# Side-chain swaps in a minibinder against a Mesorhizobium helix-turn-helix protein

The binder covered a largely helical surface of a helix-turn-helix domain-containing protein from Mesorhizobium, where leucine, isoleucine, valine and alanine side chains lay among charged residues. The starting design, a 66-residue minibinder, met this surface with two helices joined by a loop. All structures and outcomes here were computed, and none was checked by experiment.

Target sequence: MPDINATQRTRLLRLKDAIASLRGLNLDHLVSLLTIAADPGLSVNELAEKTNTPQASTSRYVAVLAGRYQTDAAEPPIALVTQEISADDPRRRALYLTPEGHQAIMAIINVDEPTSGTEGEAA

Starting binder: HETLLEKLRKIRRKFGKVYESMPGPPRNAAPRASVAEFRRKLKRLLRFIRRMERLLEREEEAARRQ

Predicted complex (target, then binder):
Amino acid sequence: MPDINATQRTRLLRLKDAIASLRGLNLDHLVSLLTIAADPGLSVNELAEKTNTPQASTSRYVAVLAGRYQTDAAEPPIALVTQEISADDPRRRALYLTPEGHQAIMAIINVDEPTSGTEGEAA
Amino acid sequence: HETLLEKLRKIRRKFGKVYESMPGPPRNAAPRASVAEFRRKLKRLLRFIRRMERLLEREEEAARRQ
């Protein structure tokens, strides 16, 4: 039988690990996070429209992503997004990734990139 | 609960909708070069997930027929 090769297995494991490191987040949280990464500067209302999700649910997801609620109390909350006053309208709050949010996104989307710490140099 | 295959299908479908909702490349993309790169990497991730689904589907079918 054709098998998942070692490279594919490593990449699948990295995907699982990257998602597992975001404990307390479900797929709907991750969709909101990815949407903010794809389109920085959305308001919560715009995020809700873009994800076809009720505004109240989207507001809750953003609060979790911003570190205001923890679904798993085992660790301190980590802010993956932040709301900042929009440059265009001071009454509008725009959503951006924090550095931690950017790192989480990159861990997920870069699973098929070579690692720099690869061992096994034959000669 | 859910098998790994069912989880990957959910991920592909939900992340795929994010990809499909992204606008085309911006006309003046210099400040958004990281967004364009993110879009390409998301597409690569979706293709990788789809390949893994196909391999897991074959392994599940083979295990059921054992």

Each trial made one or two swaps in the parent, meaning the best design up to that point.

1. Val18Phe and Leu45Phe enlarged one side chain on each binder helix. Val18 had touched target Val31 and Leu34, and Leu45 had rested against target Leu15, Ile108 and Ile109. The pair weakened predicted binding and was dropped. The variant could not be placed reliably on the target. Either ring may have been too bulky for its site.

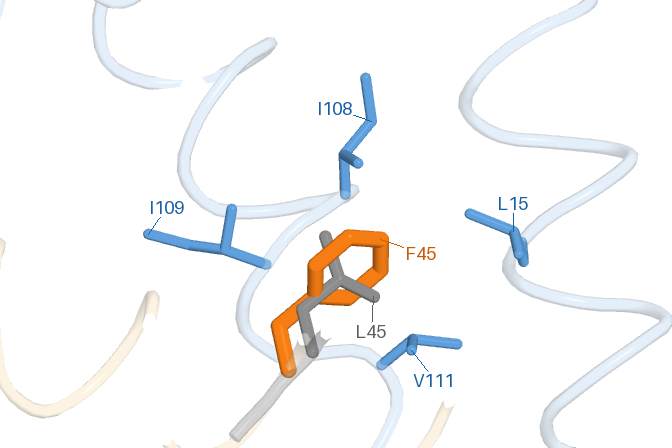
Leu45Phe beside target Leu15, Ile108 and Ile109, with the old side chain gray, the new one orange and target residues blue. The close-ups each come from a single predicted structure, whose polar contacts are dashed; only those that persist from model to model count as bonds in the text.

2. Leu45Glu put an acid in place of the binder leucine facing target Leu15, Ile108 and Ile109. According to the prediction, the variant bound far worse than the parent, which was retained. No dependable binding arrangement emerged. Burying a charge among these hydrocarbon side chains was probably costly.

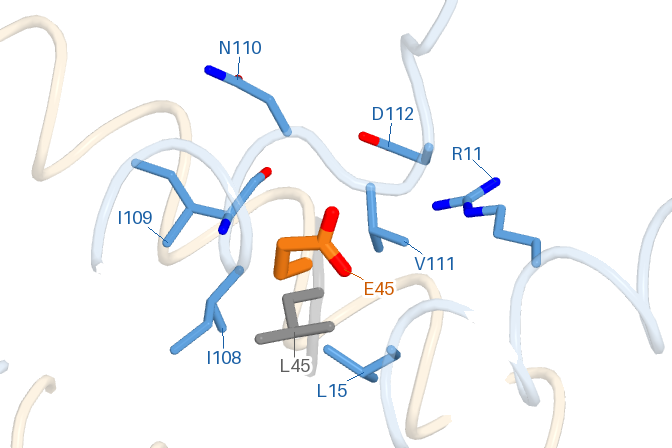
Leu45Glu with target Arg11, Leu15 and Ile108 through Asp112.

3. Lys14Gln and Glu59Asp were made together. Binder Lys14 had lain against target Leu27 and Val31 and formed a salt bridge with Asp28, while binder Glu59 only grazed target Ile4. The swaps yielded a binder expected to grip less firmly and were discarded. Its placement was uncertain. Loss of the charge pair was a plausible cause, although neither swap was tested alone.

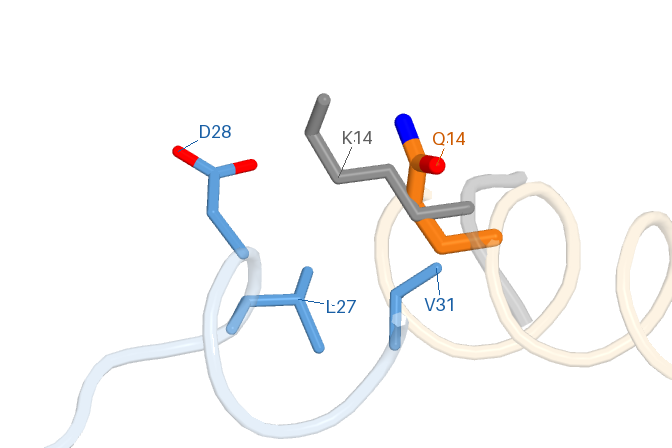
Lys14Gln with target Leu27, Asp28 and Val31.

4. Arg58Phe replaced a residue late in the binder's second helix that had no consistent target partner. The swap left predicted binding about as it was, and the parent stayed. The new ring met target Pro2, and binder Phe48 reached target Asp112, but these additions apparently counted for little.

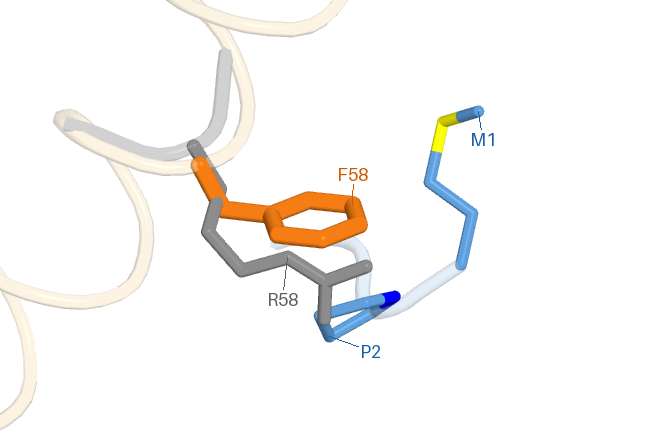
Arg58Phe with target Met1 and Pro2.

5. Phe15Val and Arg44His changed both binder helices. Phe15 had covered target Leu30 and Leu34, and Arg44 had formed salt bridges with target Asp112 and Glu113. The variant was predicted to bind far worse than the parent and was set aside. Its position on the target was unresolved. The loss could have reflected reduced hydrophobic cover, a mostly neutral histidine facing two acids, or both.

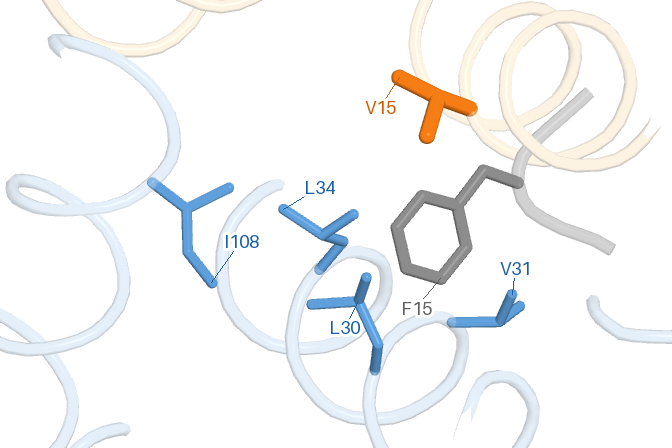
Phe15Val with target Leu30, Val31, Leu34 and Ile108.

6. Leu4Gln put a polar amide near the start of the binder's first helix, where leucine had only brushed target Leu12 and Lys16. It yielded a binder computed to grip far more firmly, which became the parent. Gln4 made only marginal contact with target Leu12, and binder Leu55 lost its contact with target Ile4. Glutamine may have suited a partly exposed edge, but the contacts did not explain so large a gain.

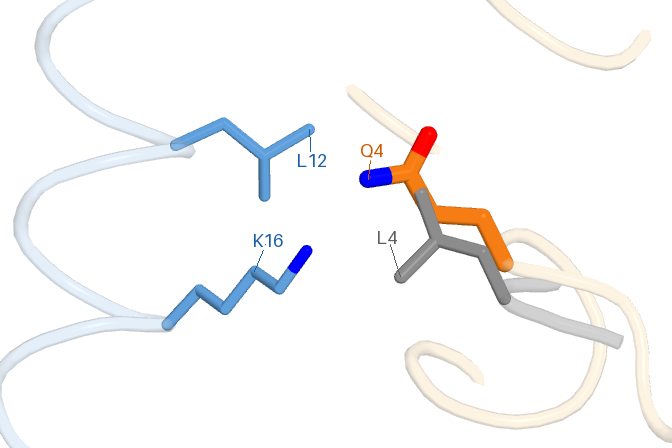
Leu4Gln with target Leu12 and Lys16.

7. Leu56Tyr introduced an aromatic ring at a position in the binder's second helix that had lacked a regular target contact. The swap strengthened predicted binding and was carried forward. Tyr56 lay against target Pro2 and Ile4. Binder Glu59 now touched target Met1 and Pro2 and hydrogen-bonded to the Met1 backbone, while binder Lys41 lost its salt bridge with target Glu113. The longer side chain probably helped engage the target's N-terminus.

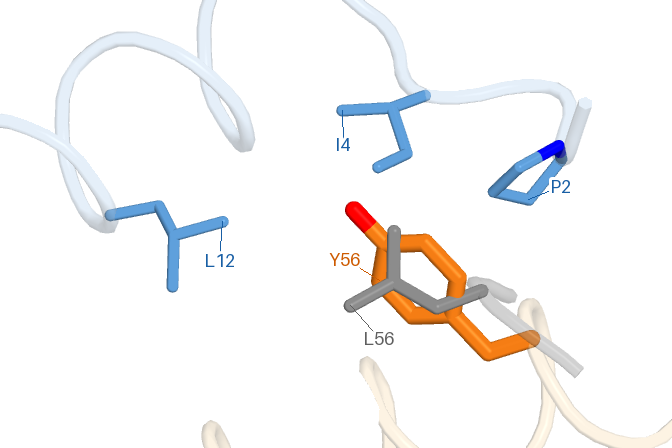
Leu56Tyr with target Pro2, Ile4 and Leu12.

8. Phe15Ala and Glu59Arg removed a ring and reversed a charge. Binder Phe15 had touched target Leu27, Leu30 and Leu34, and binder Glu59 had engaged target Met1 and Pro2. In the prediction, the variant bound far worse than the parent, so neither swap was kept. No trustworthy complex was obtained. As in trial 5, shrinking Phe15 may have uncovered the target's leucines, but a second swap again confounded the result.

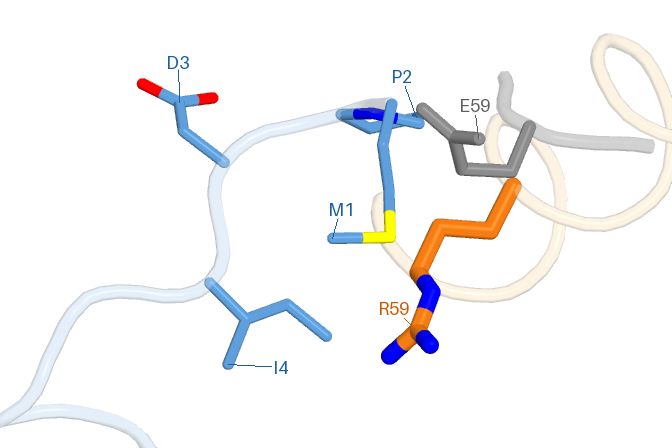
Glu59Arg with target Met1, Pro2, Asp3 and Ile4.

9. Phe38Tyr added a hydroxyl to the binder ring seated among target Leu34, Ala37, Ala38, Ile105 and Ile109. The resulting binder was expected to grip about as firmly as the parent, which stayed. Tyr38 left target Leu34 and Ala38, reached Leu97 and Met106, and hydrogen-bonded to His102. Binder Leu45 also lost target Ile108, so gains and losses may have cancelled.

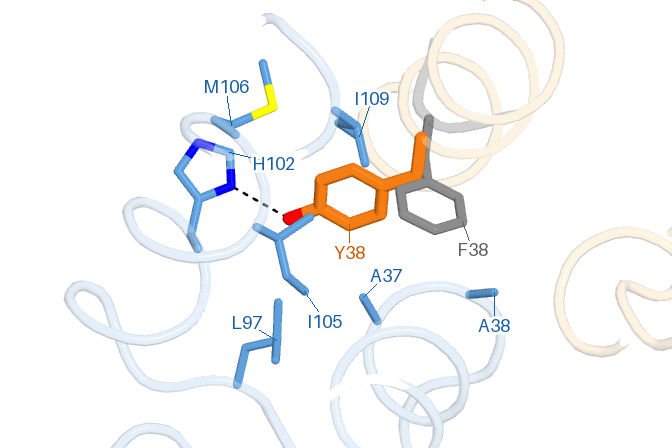
Phe38Tyr with target Ala37, Leu97, His102, Ile105, Met106 and Ile109.

10. Leu42Val and Leu45Ile placed two beta-branched residues in the binder's second helix. Leu42 had no lasting target contact, whereas Leu45 touched target Leu15, Ile108, Ile109 and Val111. The pair greatly weakened predicted binding and was rejected. The variant had no well-defined placement. Branching near the backbone may have destabilized the helix or spoiled the fit at position 45, even though both residues remained hydrophobic.

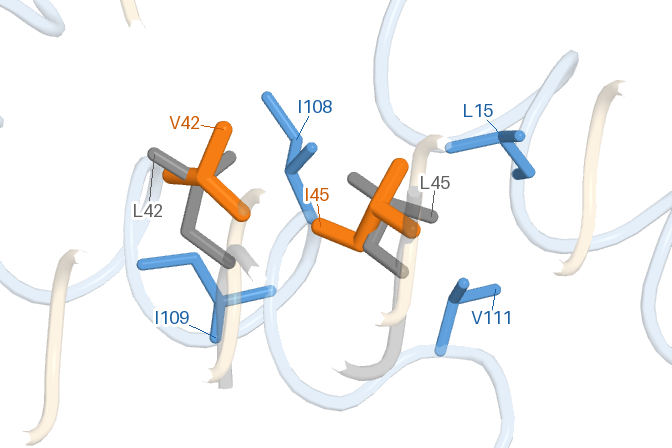
Leu45Ile and Leu42Val with target Leu15, Ile108, Ile109 and Val111.

11. Pro31Lys replaced a proline early in the binder's second helix that made no sustained contact with the target. The variant was predicted to bind better than the parent and took its place. Lys31 likewise had no firm partner, but binder Pro23 met target Asp39, and binder Phe15 lost target Leu27. The benefit may have been indirect, through a shift in the adjoining loop.

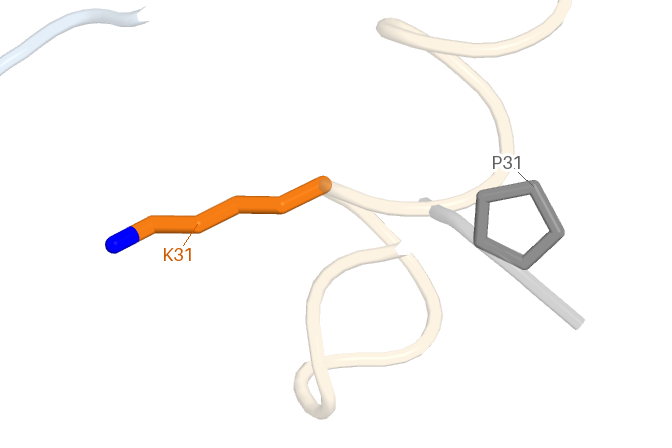
Pro31Lys, with the old binder laid onto the new pose and no target residue near enough to draw.

12. Pro25Glu and Asn28Val altered two binder loop residues, neither in regular contact with the target. They yielded a binder modelled to grip more firmly, and both were carried forward. Glu25 still had no partner, and Val28 only skimmed target Pro40, Gly41 and Tyr96. Binder Arg27, however, gained a salt bridge with target Asp39 and contacts with Pro40 and Gly41, while binder Ile11, Val18 and Tyr56 lost touch with target Leu27, Val31 and Pro2, respectively. One or both swaps probably helped the loop present its arginine.

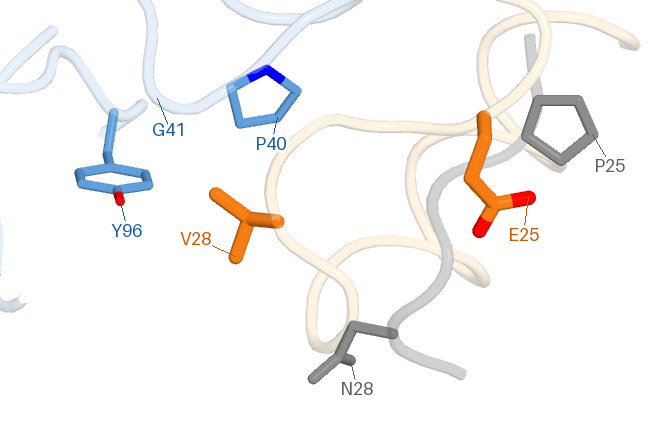
Asn28Val and Pro25Glu with target Pro40, Gly41 and Tyr96, the old binder laid onto the new pose.

13. Arg27Asn shortened and neutralized that binder arginine, which had paired with target Asp39 and Glu46 and lain along Pro40, Gly41 and Leu42, near the like charge of target Arg92. The swap sharply weakened predicted binding and was dropped. Asn27 held no stable contact, and binder Pro23 and Lys31 lost target Asp39 and Tyr96, respectively. Arginine's reach and charge appeared to anchor the loop, outweighing any repulsion.

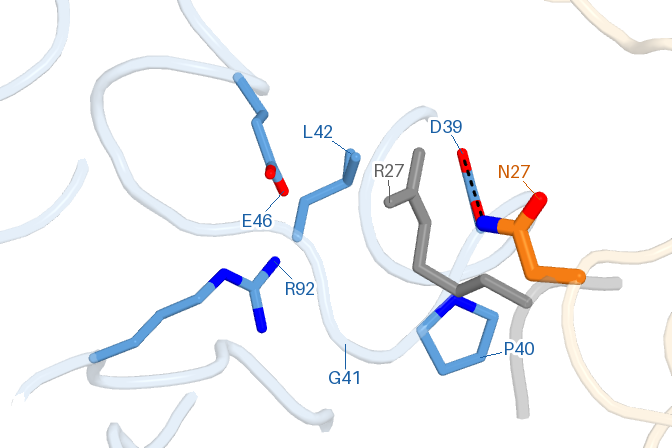
Arg27Asn with target Asp39 through Leu42, Glu46 and Arg92.

14. Lys41Val replaced a lysine in the binder's second helix that had touched target Ile109 and hydrogen-bonded to Asn110. According to the prediction, the variant bound far worse, and the parent was retained. Valine still touched both target residues but made no hydrogen bond, and binder Phe48 lost target Gln8. The missing bond, the lost charge or valine's weaker helix preference could have been responsible.

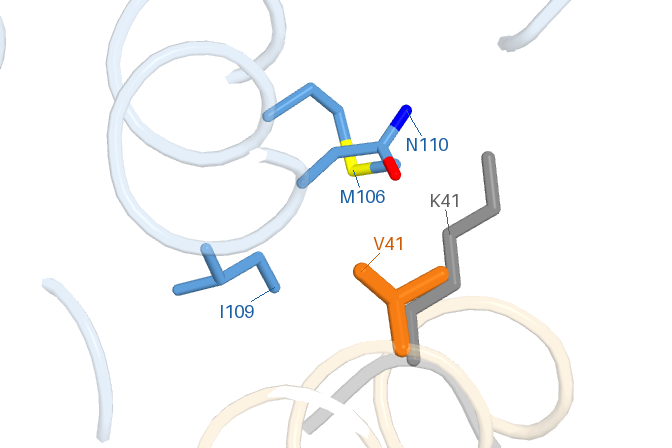
Lys41Val with target Met106, Ile109 and Asn110.

15. Tyr56Trp enlarged a binder ring that by then rested on target Leu12. It gave a binder computed to grip about as firmly as the parent and was not adopted. Trp56 kept that contact and added target Pro2 and Ile4, while binder Leu55 and Glu59 reached target Pro2 and Met1, respectively. As in trial 4, extra contact near the target's N-terminus did not seem sufficient for a gain.

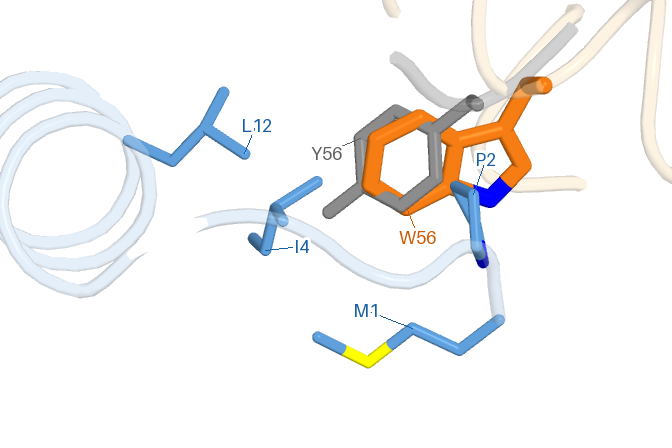
Tyr56Trp with target Met1, Pro2, Ile4 and Leu12.

16. Lys31Gln and Phe48Leu both lay in the binder's second helix. Lys31 had come to rest against target Pro40 and Tyr96, and Phe48 had spanned target Gln8, Arg11, Leu12 and Asp112. The pair greatly weakened modelled binding and was discarded. Of those target partners, Gln31 kept only Pro40 and Leu48 only Arg11. Both shorter side chains covered less surface, and either could have caused the decline.

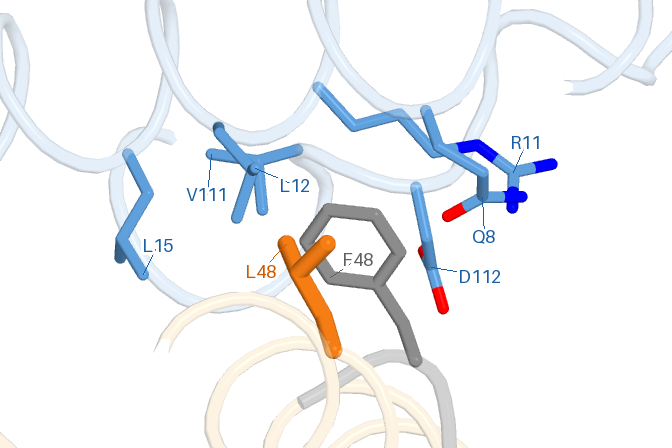
Phe48Leu with target Gln8, Arg11, Leu12, Leu15, Val111 and Asp112.

17. Met52Asn put a short amide where the binder's second helix had laid a methionine across target Gln8, Arg9 and Leu12. The variant was predicted to bind far worse than the parent and was not kept. Its contacts could not be assigned with confidence. Asparagine probably lacked the length and nonpolar surface to cover this part of the target helix.

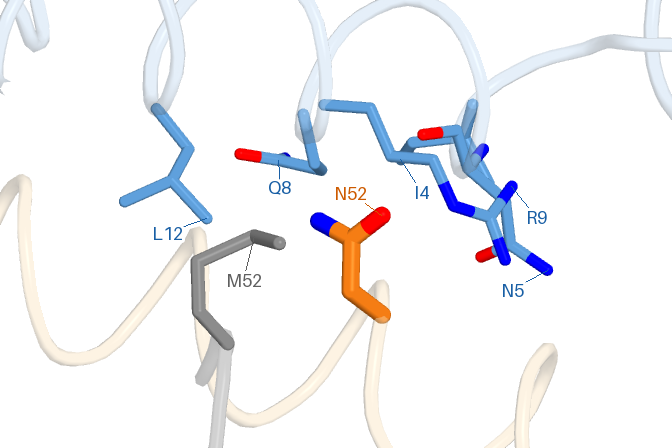
Met52Asn with target Ile4, Asn5, Gln8, Arg9 and Leu12, the variant laid onto the earlier design's pose.

18. Arg44Ala and Leu45Glu changed neighboring binder residues. Arg44 had paired with target Asp112, and Leu45 had touched target Leu15, Ile108 and Ile109. The swaps yielded a binder expected to grip less firmly, so the parent stood. Ala44 touched target Val111, and Glu45 formed a salt bridge with target Arg11 but left Leu15 and Ile108. Binder Lys41 also lost its hydrogen bond to target Asn110. The new charge pair apparently failed to repay these losses.

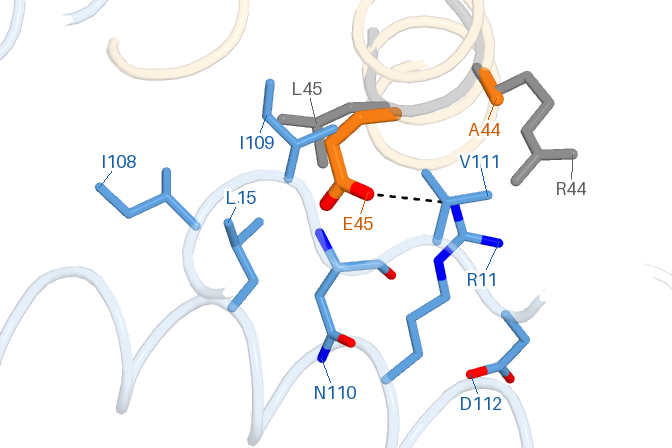
Leu45Glu and Arg44Ala with target Arg11, Leu15 and Ile108 through Asp112.

The best design overall came from trial 12 and carried Leu4Gln, Pro25Glu, Asn28Val, Pro31Lys and Leu56Tyr. It was predicted to bind far better than the starting design. Its interface was modelled with confidence and included a hydrogen bond from binder Gln4 to target Lys16 and a salt bridge from binder Glu59 to target Arg9.

Final binder: HETQLEKLRKIRRKFGKVYESMPGEPRVAAKRASVAEFRRKLKRLLRFIRRMERLYEREEEAARRQ

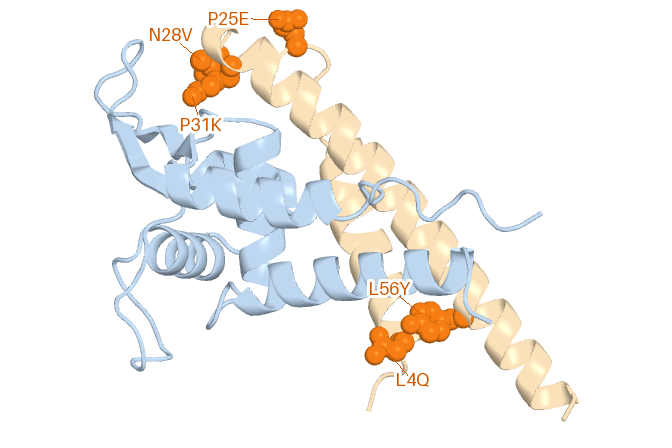
The whole final complex, with the target pale blue, the binder pale orange and the side chains that differ from the start as orange spheres.

The predictions favored a hydrophobic binder face of well-matched shape: Leu45 against target Leu15, Ile108 and Ile109, a long nonpolar Met52 over target Leu12, and either phenylalanine or tyrosine at binder position 38 beside target Ile105. Binder Phe15 on target Leu34 and binder Phe48 across target Arg11 and Leu12 also appeared important, although both were changed only in paired swaps. At binder position 56, tyrosine outperformed leucine, and tryptophan added nothing further.

Around that face, the predictions favored long basic side chains, most clearly binder Arg27 at target Asp39 and Glu46 and binder Lys41 at target Asn110. Support for binder Arg44 at target Asp112 came only from paired swaps. Elsewhere on the binder, glutamine was preferred to leucine at position 4, lysine to proline at 31, and Glu25 with Val28 to the original loop, all at sites with little or no initial contact. The changes to avoid were short neutral residues at binder positions 27 and 41, an acid at 45 and a small polar residue at 52, along with, less certainly, aromatic or beta-branched residues at 45 and smaller side chains at 15 and 48.